Substitutions in a nanobody designed against a HIT domain-containing protein

A tryptophan on a strand of the target, a HIT domain-containing protein from Streptosporangiales, was the most distinctive residue of the site. Its neighbors included helical phenylalanines and arginines, an N-terminal loop and the C-terminal tail. All structures and binding outcomes described here were predicted by computation, and none was measured experimentally.

Target sequence: MIADCFLCRSAAGADDIPWTDRPLWLDPRCGVVLPGMGGLSPGYLLLAPIRHVHSLRTAVASDRSERDFREFVAEVLDFLVRRHGDLTYWEHGGASTENLLPRSACIDHAHLHIVPGFHDLPRPPACQSFPDLASALSDNPEDGAPYLLLGHHKGPCHVGADIGRSQYYRREWAKILGKPDHWDYLVTEDGTNTMRTIDSFFPHRA

Starting nanobody sequence: EVQLVESGGGLVQAGGSLRLSCVASGILSSANMMAWYRQPPGNERDWVATITSKFTYYADSVKGRFTVSRDNAKNTLYLQMNSLEPEDTATYYCWDLIKEIWGQGTLVTVSS

Predicted starting complex, target first:
């Protein structure tokens, strides 16, 4: 566990974490789901392995947990798709970025970004396509190069080379929302989206 | 197969307290995500509270009055209900959010 990594602290279930980093779903054998600070839209979630590794492909390749990490991911996506019909997700795999305080806390802990619904984000350049997320995460080239990953639960998953733009898909998502400057977590966060995310995660009617 | 059995319901005066129990048998959800829902007479089931690992979440209507907790050694989920109001009258169900399994429910009636 890396003491100043907010994902490590959330995964450990630490008592003194910000309310935005409290786990909505915690399996201490596998991983964690949380809103995180700076959620751009209702339903915006992060899914991370318990272990501090630098990409989800590494999390799968080095998985020694009692529960298969891919099974955890599939269970979470199935849970979310039952509520939203489809999901759009992305990862900036293997990327290490210099961060500003307070968001300079370690973000090189691998995580998947998930938003409700189908959204037509740009594919990674020169990408390879996989039938699903599990297949894309199981393909782990020996060079360990950073990558961009984009997919939909009811569609293929695309993986391409990292193009060197920090928070690339977060920036693209902010454009789709009509708020192109809001990708920067230092700009704004009033908690409204996070509250709506929590409310949508726990179904009000069943 | 998982089965959920609620108990502890009954008739209580407004302002009173009750503690509901939900005993689980069989294999529980790997995430330990359990919830309480309630169905007022003639209405749909509404969410009351959820416990996931060690964090709790509450509907606005019950915050500060209800407390959800869990005893893993007994495979039991609890709902402590304080300062009960007539609007809390409902059948209360426990729910495994992941497996989508309901208990049979326990009736709570709050009289004025």
């Amino acid at each position: 566990m890396i003491a100043d990594c907010f994902l490590c602290r959330s995964a450990a279930g630490a008592d003194d974490i910000p309310w935005t980093d409290r786990p909505l779903w915690l399996d201490p054998r596998c991983g964690v789901v949380l809103p995180g600070m700076g959620g751009l839209s209702p339903g915006y979630l992060l899914l991370a392995p318990i272990r501090h590794v630098h990409s989800l492909r590494t999390a799968v390749a080095s998985d020694r947990s009692e529960r298969d990490f891919r099974e955890f991911v599939a269970e979470v996506l199935d849970f979310l798709v039952r509520r939203h019909g489809d999901l759009t997700y992305w990862e900036h795999g293997g990327a290490s970025t210099e961060n500003l305080l307070p968001r300079s806390a370690c973000i090189d802990h691998a995580h998947l970004h998930i938003v409700p619904g189908f959204h037509d984000l740009p594919r990674p350049p020169a990408c390879q396509s996989f039938p699903d997320l599990a297949s894309a995460l199981s393909d782990n080239p020996e060079d360990g190069a950073p990558y961009l990953l984009l997919g939909h639960h009811k569609g293929p998953c695309h993986v391409g080379a990292d193009i060197g733009r920090s928070q690339y898909y977060r920036r693209e998502w902010a454009k789709i929302l009509g708020k192109p400057d809001h990708w920067d977590y230092l700009v704004t966060e009033d908690g409204t989206n996070t509250m709506r995310t929590i409310d949508s995660f726990f179904p009000h009617r069943a | 197969e998982v089965q959920l059995v609620e108990s502890g319901g009954g008739l209580v005066q407004a302002g009173g307290s009750l503690r509901l129990s939900c005993v689980a048998s069989g294999i529980l959800s790997s995430a330990n995500m359990m919830a309480w829902y309630r169905q007022p007479p003639g209405n749909e089931r509404d969410w009351v509270a959820t416990i996931t690992s060690k964090f709790t979440y509450y509907a606005d209507s019950v915050k500060g009055r209800f407390t959800v907790s869990r005893d893993n050694a007994k495979n039991t989920l609890y709902l402590q209900m304080n300062s009960l109001e007539p609007e809390d009258t409902a059948t209360y169900y426990c729910w495994d959010l992941i497996k989508e399994i309901w208990g049979q429910g326990t009736l709570v009636t709050v009289s004025s």

Residues were numbered sequentially along each chain, not by an antibody convention. Initially, the nanobody's CDR1 lay against target Trp25, CDR2 met the N-terminal loop and adjoining strand, CDR3 reached the helix bearing target Arg82, and the framework held the tail. Each candidate carried one substitution in the running best, which was at first the starting design.

1. Changing Phe55 to Tyr in CDR2 gave a candidate that underperformed the starting design by a large margin in silico. The phenylalanine had rested against target Gly13, Arg22 and Pro23, whereas the tyrosine variant could not be placed reliably on the target. The added hydroxyl may have lacked room or a polar partner in this loop. The substitution was discarded.

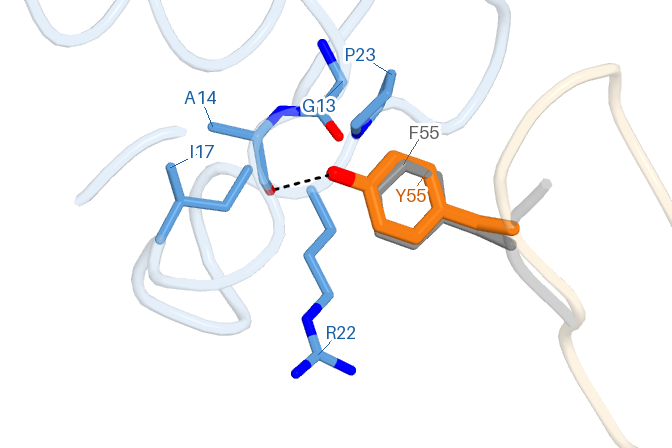
Binder Phe55 to Tyr near target Gly13, Arg22 and Pro23, with the old side chain in gray, the new one in orange and target residues in blue. Throughout, dashed lines are the polar contacts of just the one model drawn; the text goes by what most predictions agree on, which may be fewer bonds.

2. With Met33 to Pro in CDR1, the candidate outperformed the starting design in silico and became the running best. Methionine had reached target Trp25, Phe79 and Phe201, while proline touched only Trp25. Binder Leu97 took over the two phenylalanines, and binder Glu100 gained a salt bridge to target Arg83, although binder Trp47 and Tyr57 lost contact with target Phe202 and Leu24, respectively. The compact ring plausibly stiffened CDR1 and left room for CDR3 to settle.

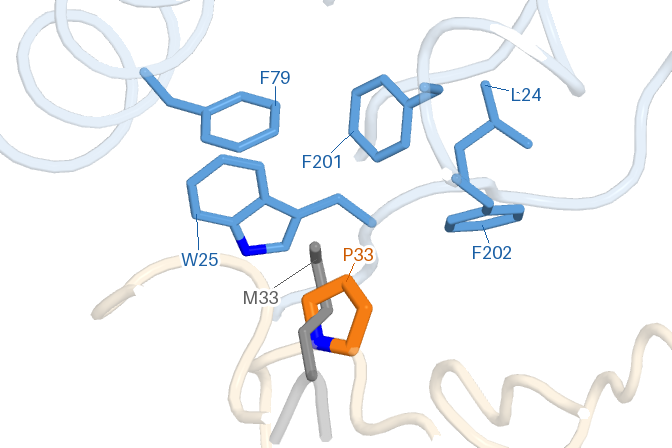
Binder Met33 to Pro, shown with target Trp25, Phe79 and Phe201.

3. Ile98 to Trp in CDR3 underperformed heavily in silico and was dropped. Isoleucine had fitted against target Trp25, Glu75 and Phe79, with its backbone hydrogen-bonded to target Arg82. No dependable binding mode emerged for tryptophan, suggesting that the indole was too large for this space between strand and helix.

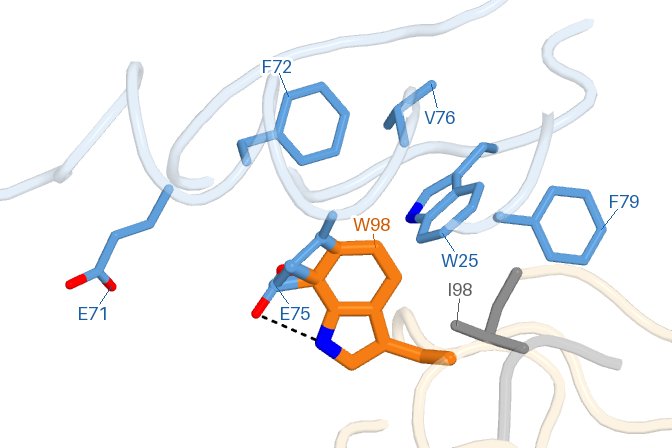
Binder Ile98 to Trp, shown with target Trp25, Glu75 and Phe79.

4. The candidate carrying Thr52 to Phe in CDR2 underperformed severely in silico and was set aside. Threonine had lain against target Leu24 and formed a hydrogen bond to its backbone. With phenylalanine, the position of the nanobody became uncertain. A bulky ring without a hydroxyl was probably ill suited to so close an approach to the strand.

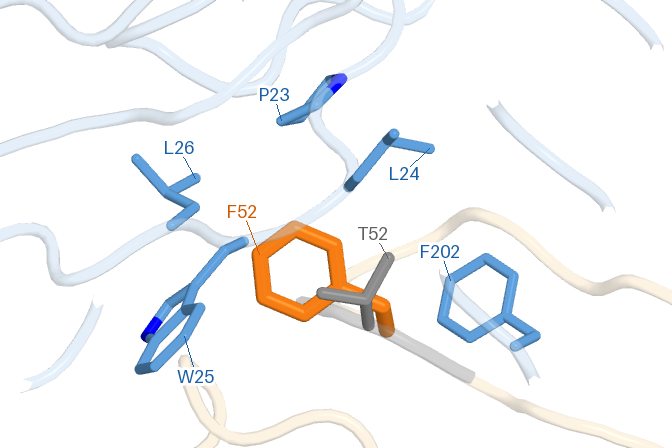
Binder Thr52 to Phe, shown with target Leu24, Trp25 and Leu26.

5. Substituting Glu100 to Gln in CDR3 led the candidate to underperform by a wide margin in silico, so glutamate stayed. Its carboxylate had formed salt bridges with target Arg82 and Arg83, and the glutamine variant yielded no trustworthy complex. Because glutamine is similar in shape but neutral, the lost charge was the likely cause.

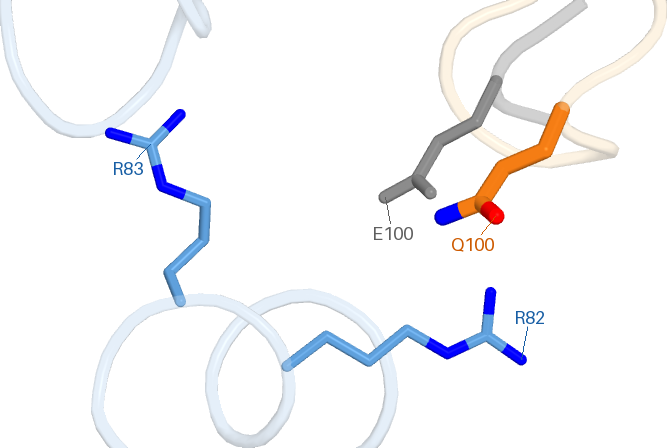
Binder Glu100 to Gln, shown with target Arg82 and Arg83.

6. Tyr57 to Trp in CDR2 outperformed the running best in silico and was carried forward. Tyrosine had touched target Phe202 and hydrogen-bonded to the backbone of target Pro23. Tryptophan gave up that bond but covered target Arg22 and Leu24 as well as Phe202. Binder Thr52 also gained contact with target Trp25, and binder Glu44 with target Arg205, while binder Glu100 lost its bridge to target Arg83. The broader ring system appeared to offer enough packing to outweigh the lost polar interactions.

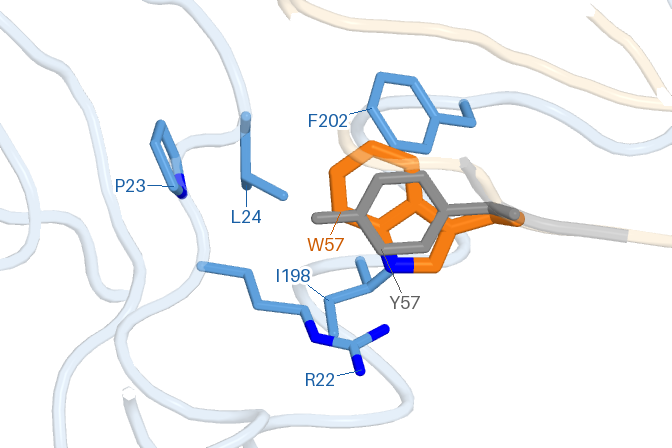
Binder Tyr57 to Trp, shown with target Arg22, Pro23, Leu24 and Phe202.

7. Phe55 to Ala in CDR2 markedly underperformed in silico and was not retained. The phenylalanine by then contacted target Ile17 in addition to Gly13, Arg22 and Pro23. The alanine variant had no convincing placement, presumably because a methyl group could not span the loop surface that the ring had covered.

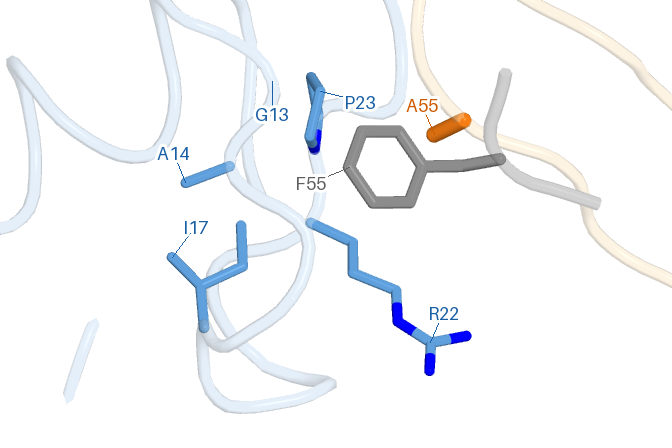
Binder Phe55 to Ala, shown with target Gly13, Ile17, Arg22 and Pro23.

8. After Glu100 to Asp in CDR3, the candidate roughly matched the running best in silico, and glutamate was kept. The salt bridge to target Arg82 disappeared and the shorter aspartate made no persistent contact, while binder Trp95 came to rest on target Pro23's distant counterpart in the tail, Pro203. Set beside the glutamine result, this suggested that negative charge near the arginines mattered more than a particular salt bridge, though the new packing may also have compensated.

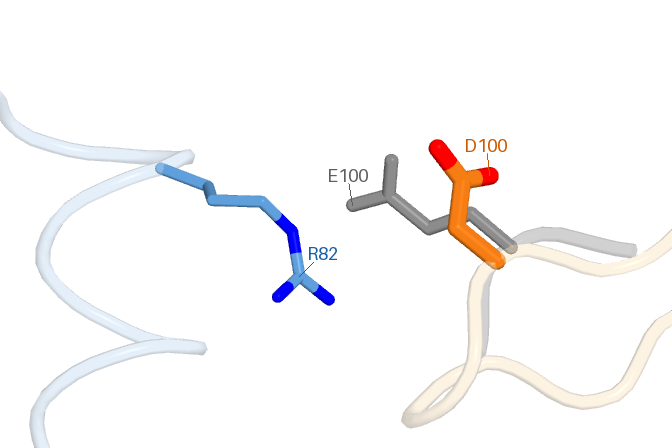
Binder Glu100 to Asp, shown with target Arg82.

9. The Leu97 to Val candidate, altered in CDR3, outperformed the running best in silico and replaced it. Leucine had contacted target Phe79, Phe201 and Phe202, and valine kept Phe79 and Phe202. Meanwhile, binder Pro33 reached target Phe202, binder Trp95 met target Pro203, and binder Glu100 recovered its bridge to target Arg83. The smaller side chain may have let its neighbors sit closer to the target.

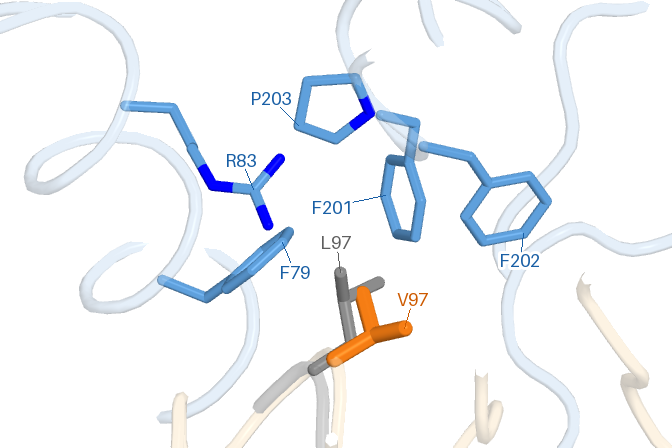
Binder Leu97 to Val, shown with target Phe79, Phe201 and Phe202.

10. Asn32 to Phe in CDR1 underperformed in silico and was abandoned. Asparagine had only grazed target Trp25, whereas phenylalanine lay properly against it. Such aromatic contact is often favorable, and the contacts did not explain the decline.

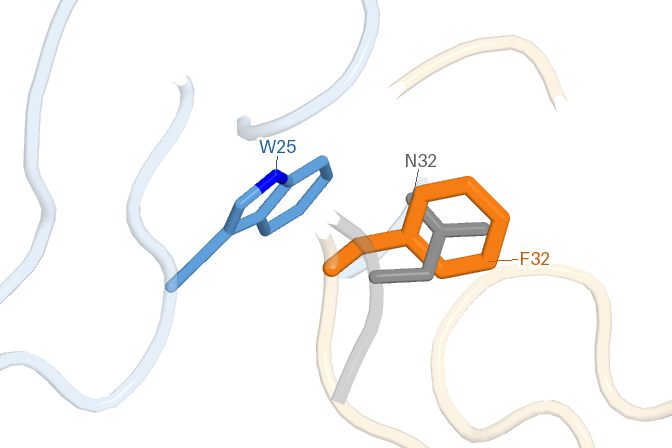
Binder Asn32 to Phe, shown with target Trp25.

11. Replacing Trp57 in CDR2, by the substitution Trp57 to Glu, produced a candidate that greatly underperformed in silico and was discarded. Glutamate held no lasting contact where tryptophan had covered target Arg22, Leu24 and Phe202. Hydrogen bonds from binder Thr52 to target Leu24 and from binder Trp47 to target His204 also vanished, as did the packing of binder Tyr37 on target Ala206. Despite the nearby arginine, this patch seemed to need a broad, largely nonpolar partner.

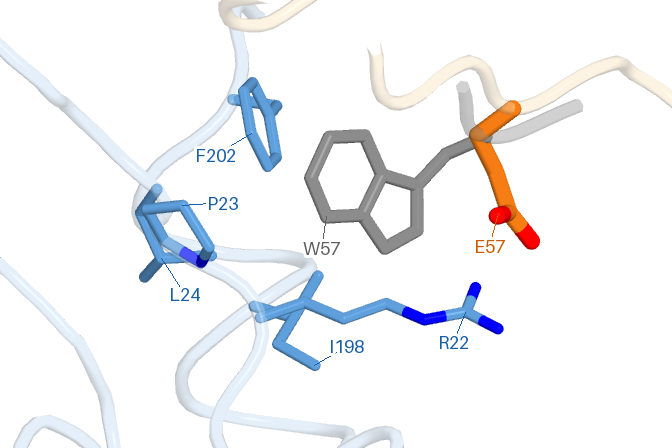
Binder Trp57 to Glu, shown with target Arg22, Leu24 and Phe202.

12. With Phe55 to Trp in CDR2, the candidate underperformed sharply in silico, leaving the running best unchanged. Tryptophan touched the same target residues as phenylalanine: Gly13, Ile17, Arg22 and Pro23. Elsewhere, however, binder Pro33, Tyr37 and Glu44 lost their packing on target Trp25, Ala206 and Arg205, respectively. The larger ring may have shifted the whole nanobody. Together with tyrosine and alanine, it pointed to a narrow tolerance of size and shape here.

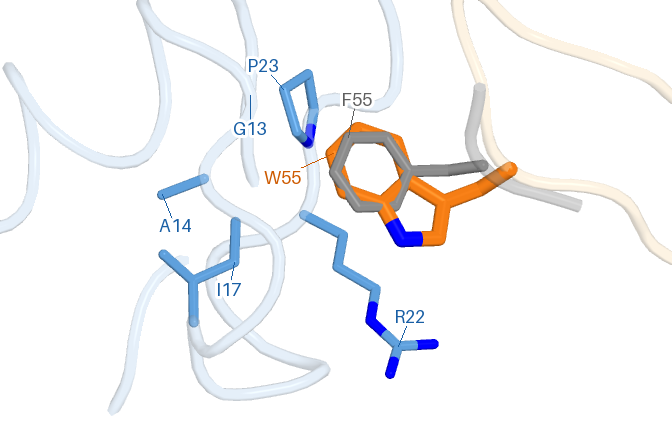
Binder Phe55 to Trp, shown with target Gly13, Ile17, Arg22 and Pro23.

13. Glu100 to Tyr in CDR3 underperformed the running best in silico and was not adopted. In place of the salt bridges, tyrosine lay against target Phe79 and Arg82 and hydrogen-bonded to target Arg83, while binder Val97 lost contact with target Phe202. The new interactions apparently made up only partly for the missing charge.

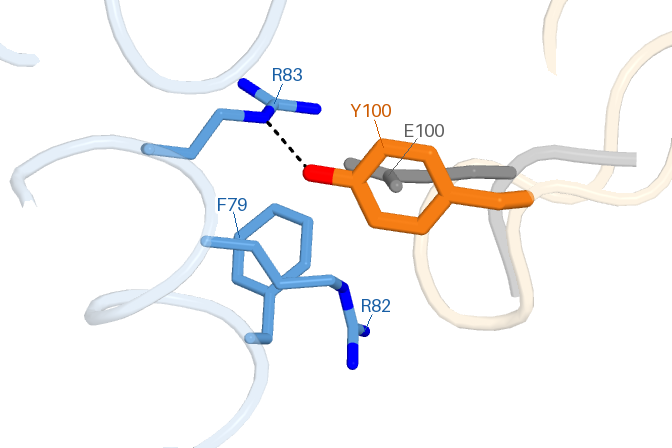
Binder Glu100 to Tyr, shown with target Phe79, Arg82 and Arg83.

14. The candidate bearing Val97 to Met in CDR3 underperformed in silico, and valine remained. Methionine added target Phe201 to valine's partners, Phe79 and Phe202. However, binder Pro33 lost target Phe202, binder Glu100 lost its bridge to target Arg83, and binder Glu44 no longer packed on target Arg205. As with leucine, a longer side chain seemed to gain local contact at the expense of the overall fit.

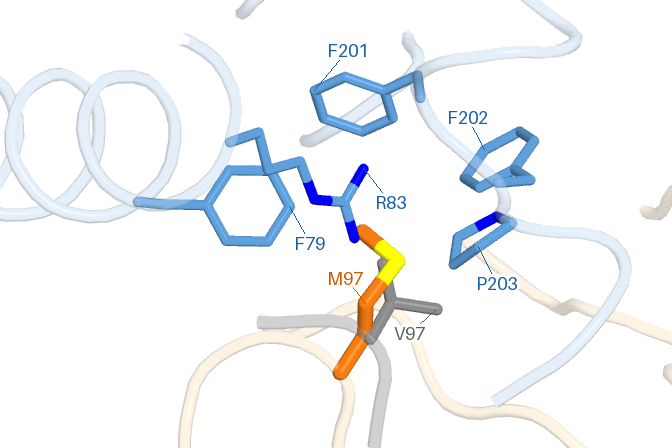
Binder Val97 to Met, shown with target Phe79, Phe201 and Phe202.

15. Glu100 to Gln, repeated in a background that now included Trp57 and Val97, underperformed substantially in silico and was discarded. A hydrogen bond to target Arg82 replaced the salt bridges to Arg82 and Arg83, and binder Trp95 parted from target Pro203. This supported the inference that a neutral amide could not stand in for the negative charge.

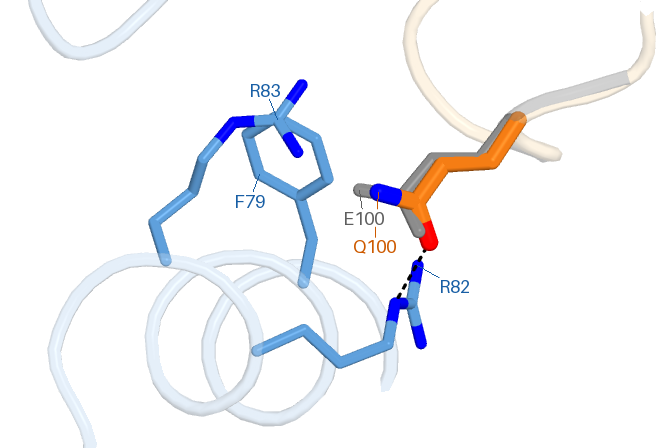
Binder Glu100 to Gln, shown with target Phe79, Arg82 and Arg83.

The best design overall was candidate 9, which combined Met33 to Pro, Tyr57 to Trp and Leu97 to Val. It far outperformed the starting design in silico, and its interface was predicted with confidence.

Final nanobody sequence: EVQLVESGGGLVQAGGSLRLSCVASGILSSANPMAWYRQPPGNERDWVATITSKFTWYADSVKGRFTVSRDNAKNTLYLQMNSLEPEDTATYYCWDVIKEIWGQGTLVTVSS

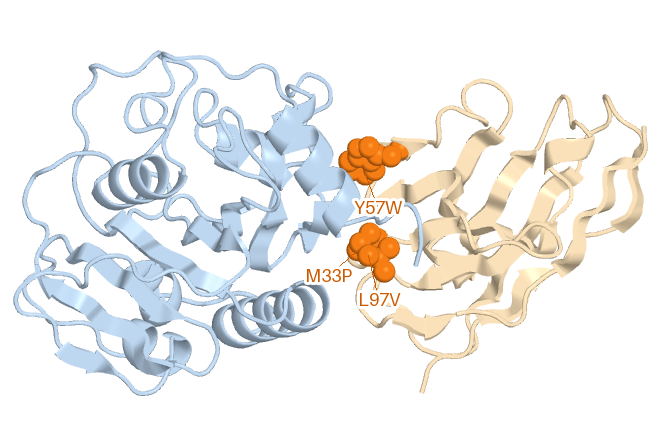
The whole final complex, with the target in pale blue, the binder in pale orange and side chains that differ from the start as orange spheres.

The predictions favored compact, nonpolar side chains against the aromatic cluster of target Trp25, Phe79, Phe201 and Phe202, supplied by binder Pro33, Val97 and Ile98. In CDR2 they favored a small polar threonine at position 52 beside the target strand, phenylalanine at 55 against the N-terminal loop, and tryptophan at 57 across target Arg22, Leu24 and Phe202. An acidic residue was preferred at binder position 100, facing target Arg82 and Arg83. Binder Lys54 and Glu44 paired with target Asp15 and Arg205, and binder Tyr37, Trp47, Trp95 and Trp102 held the tail, although these positions were never varied. The predictions argued against added bulk at binder positions 32, 52, 97 and 98, any tested departure from Phe55, an acid at 57 and a neutral residue at 100.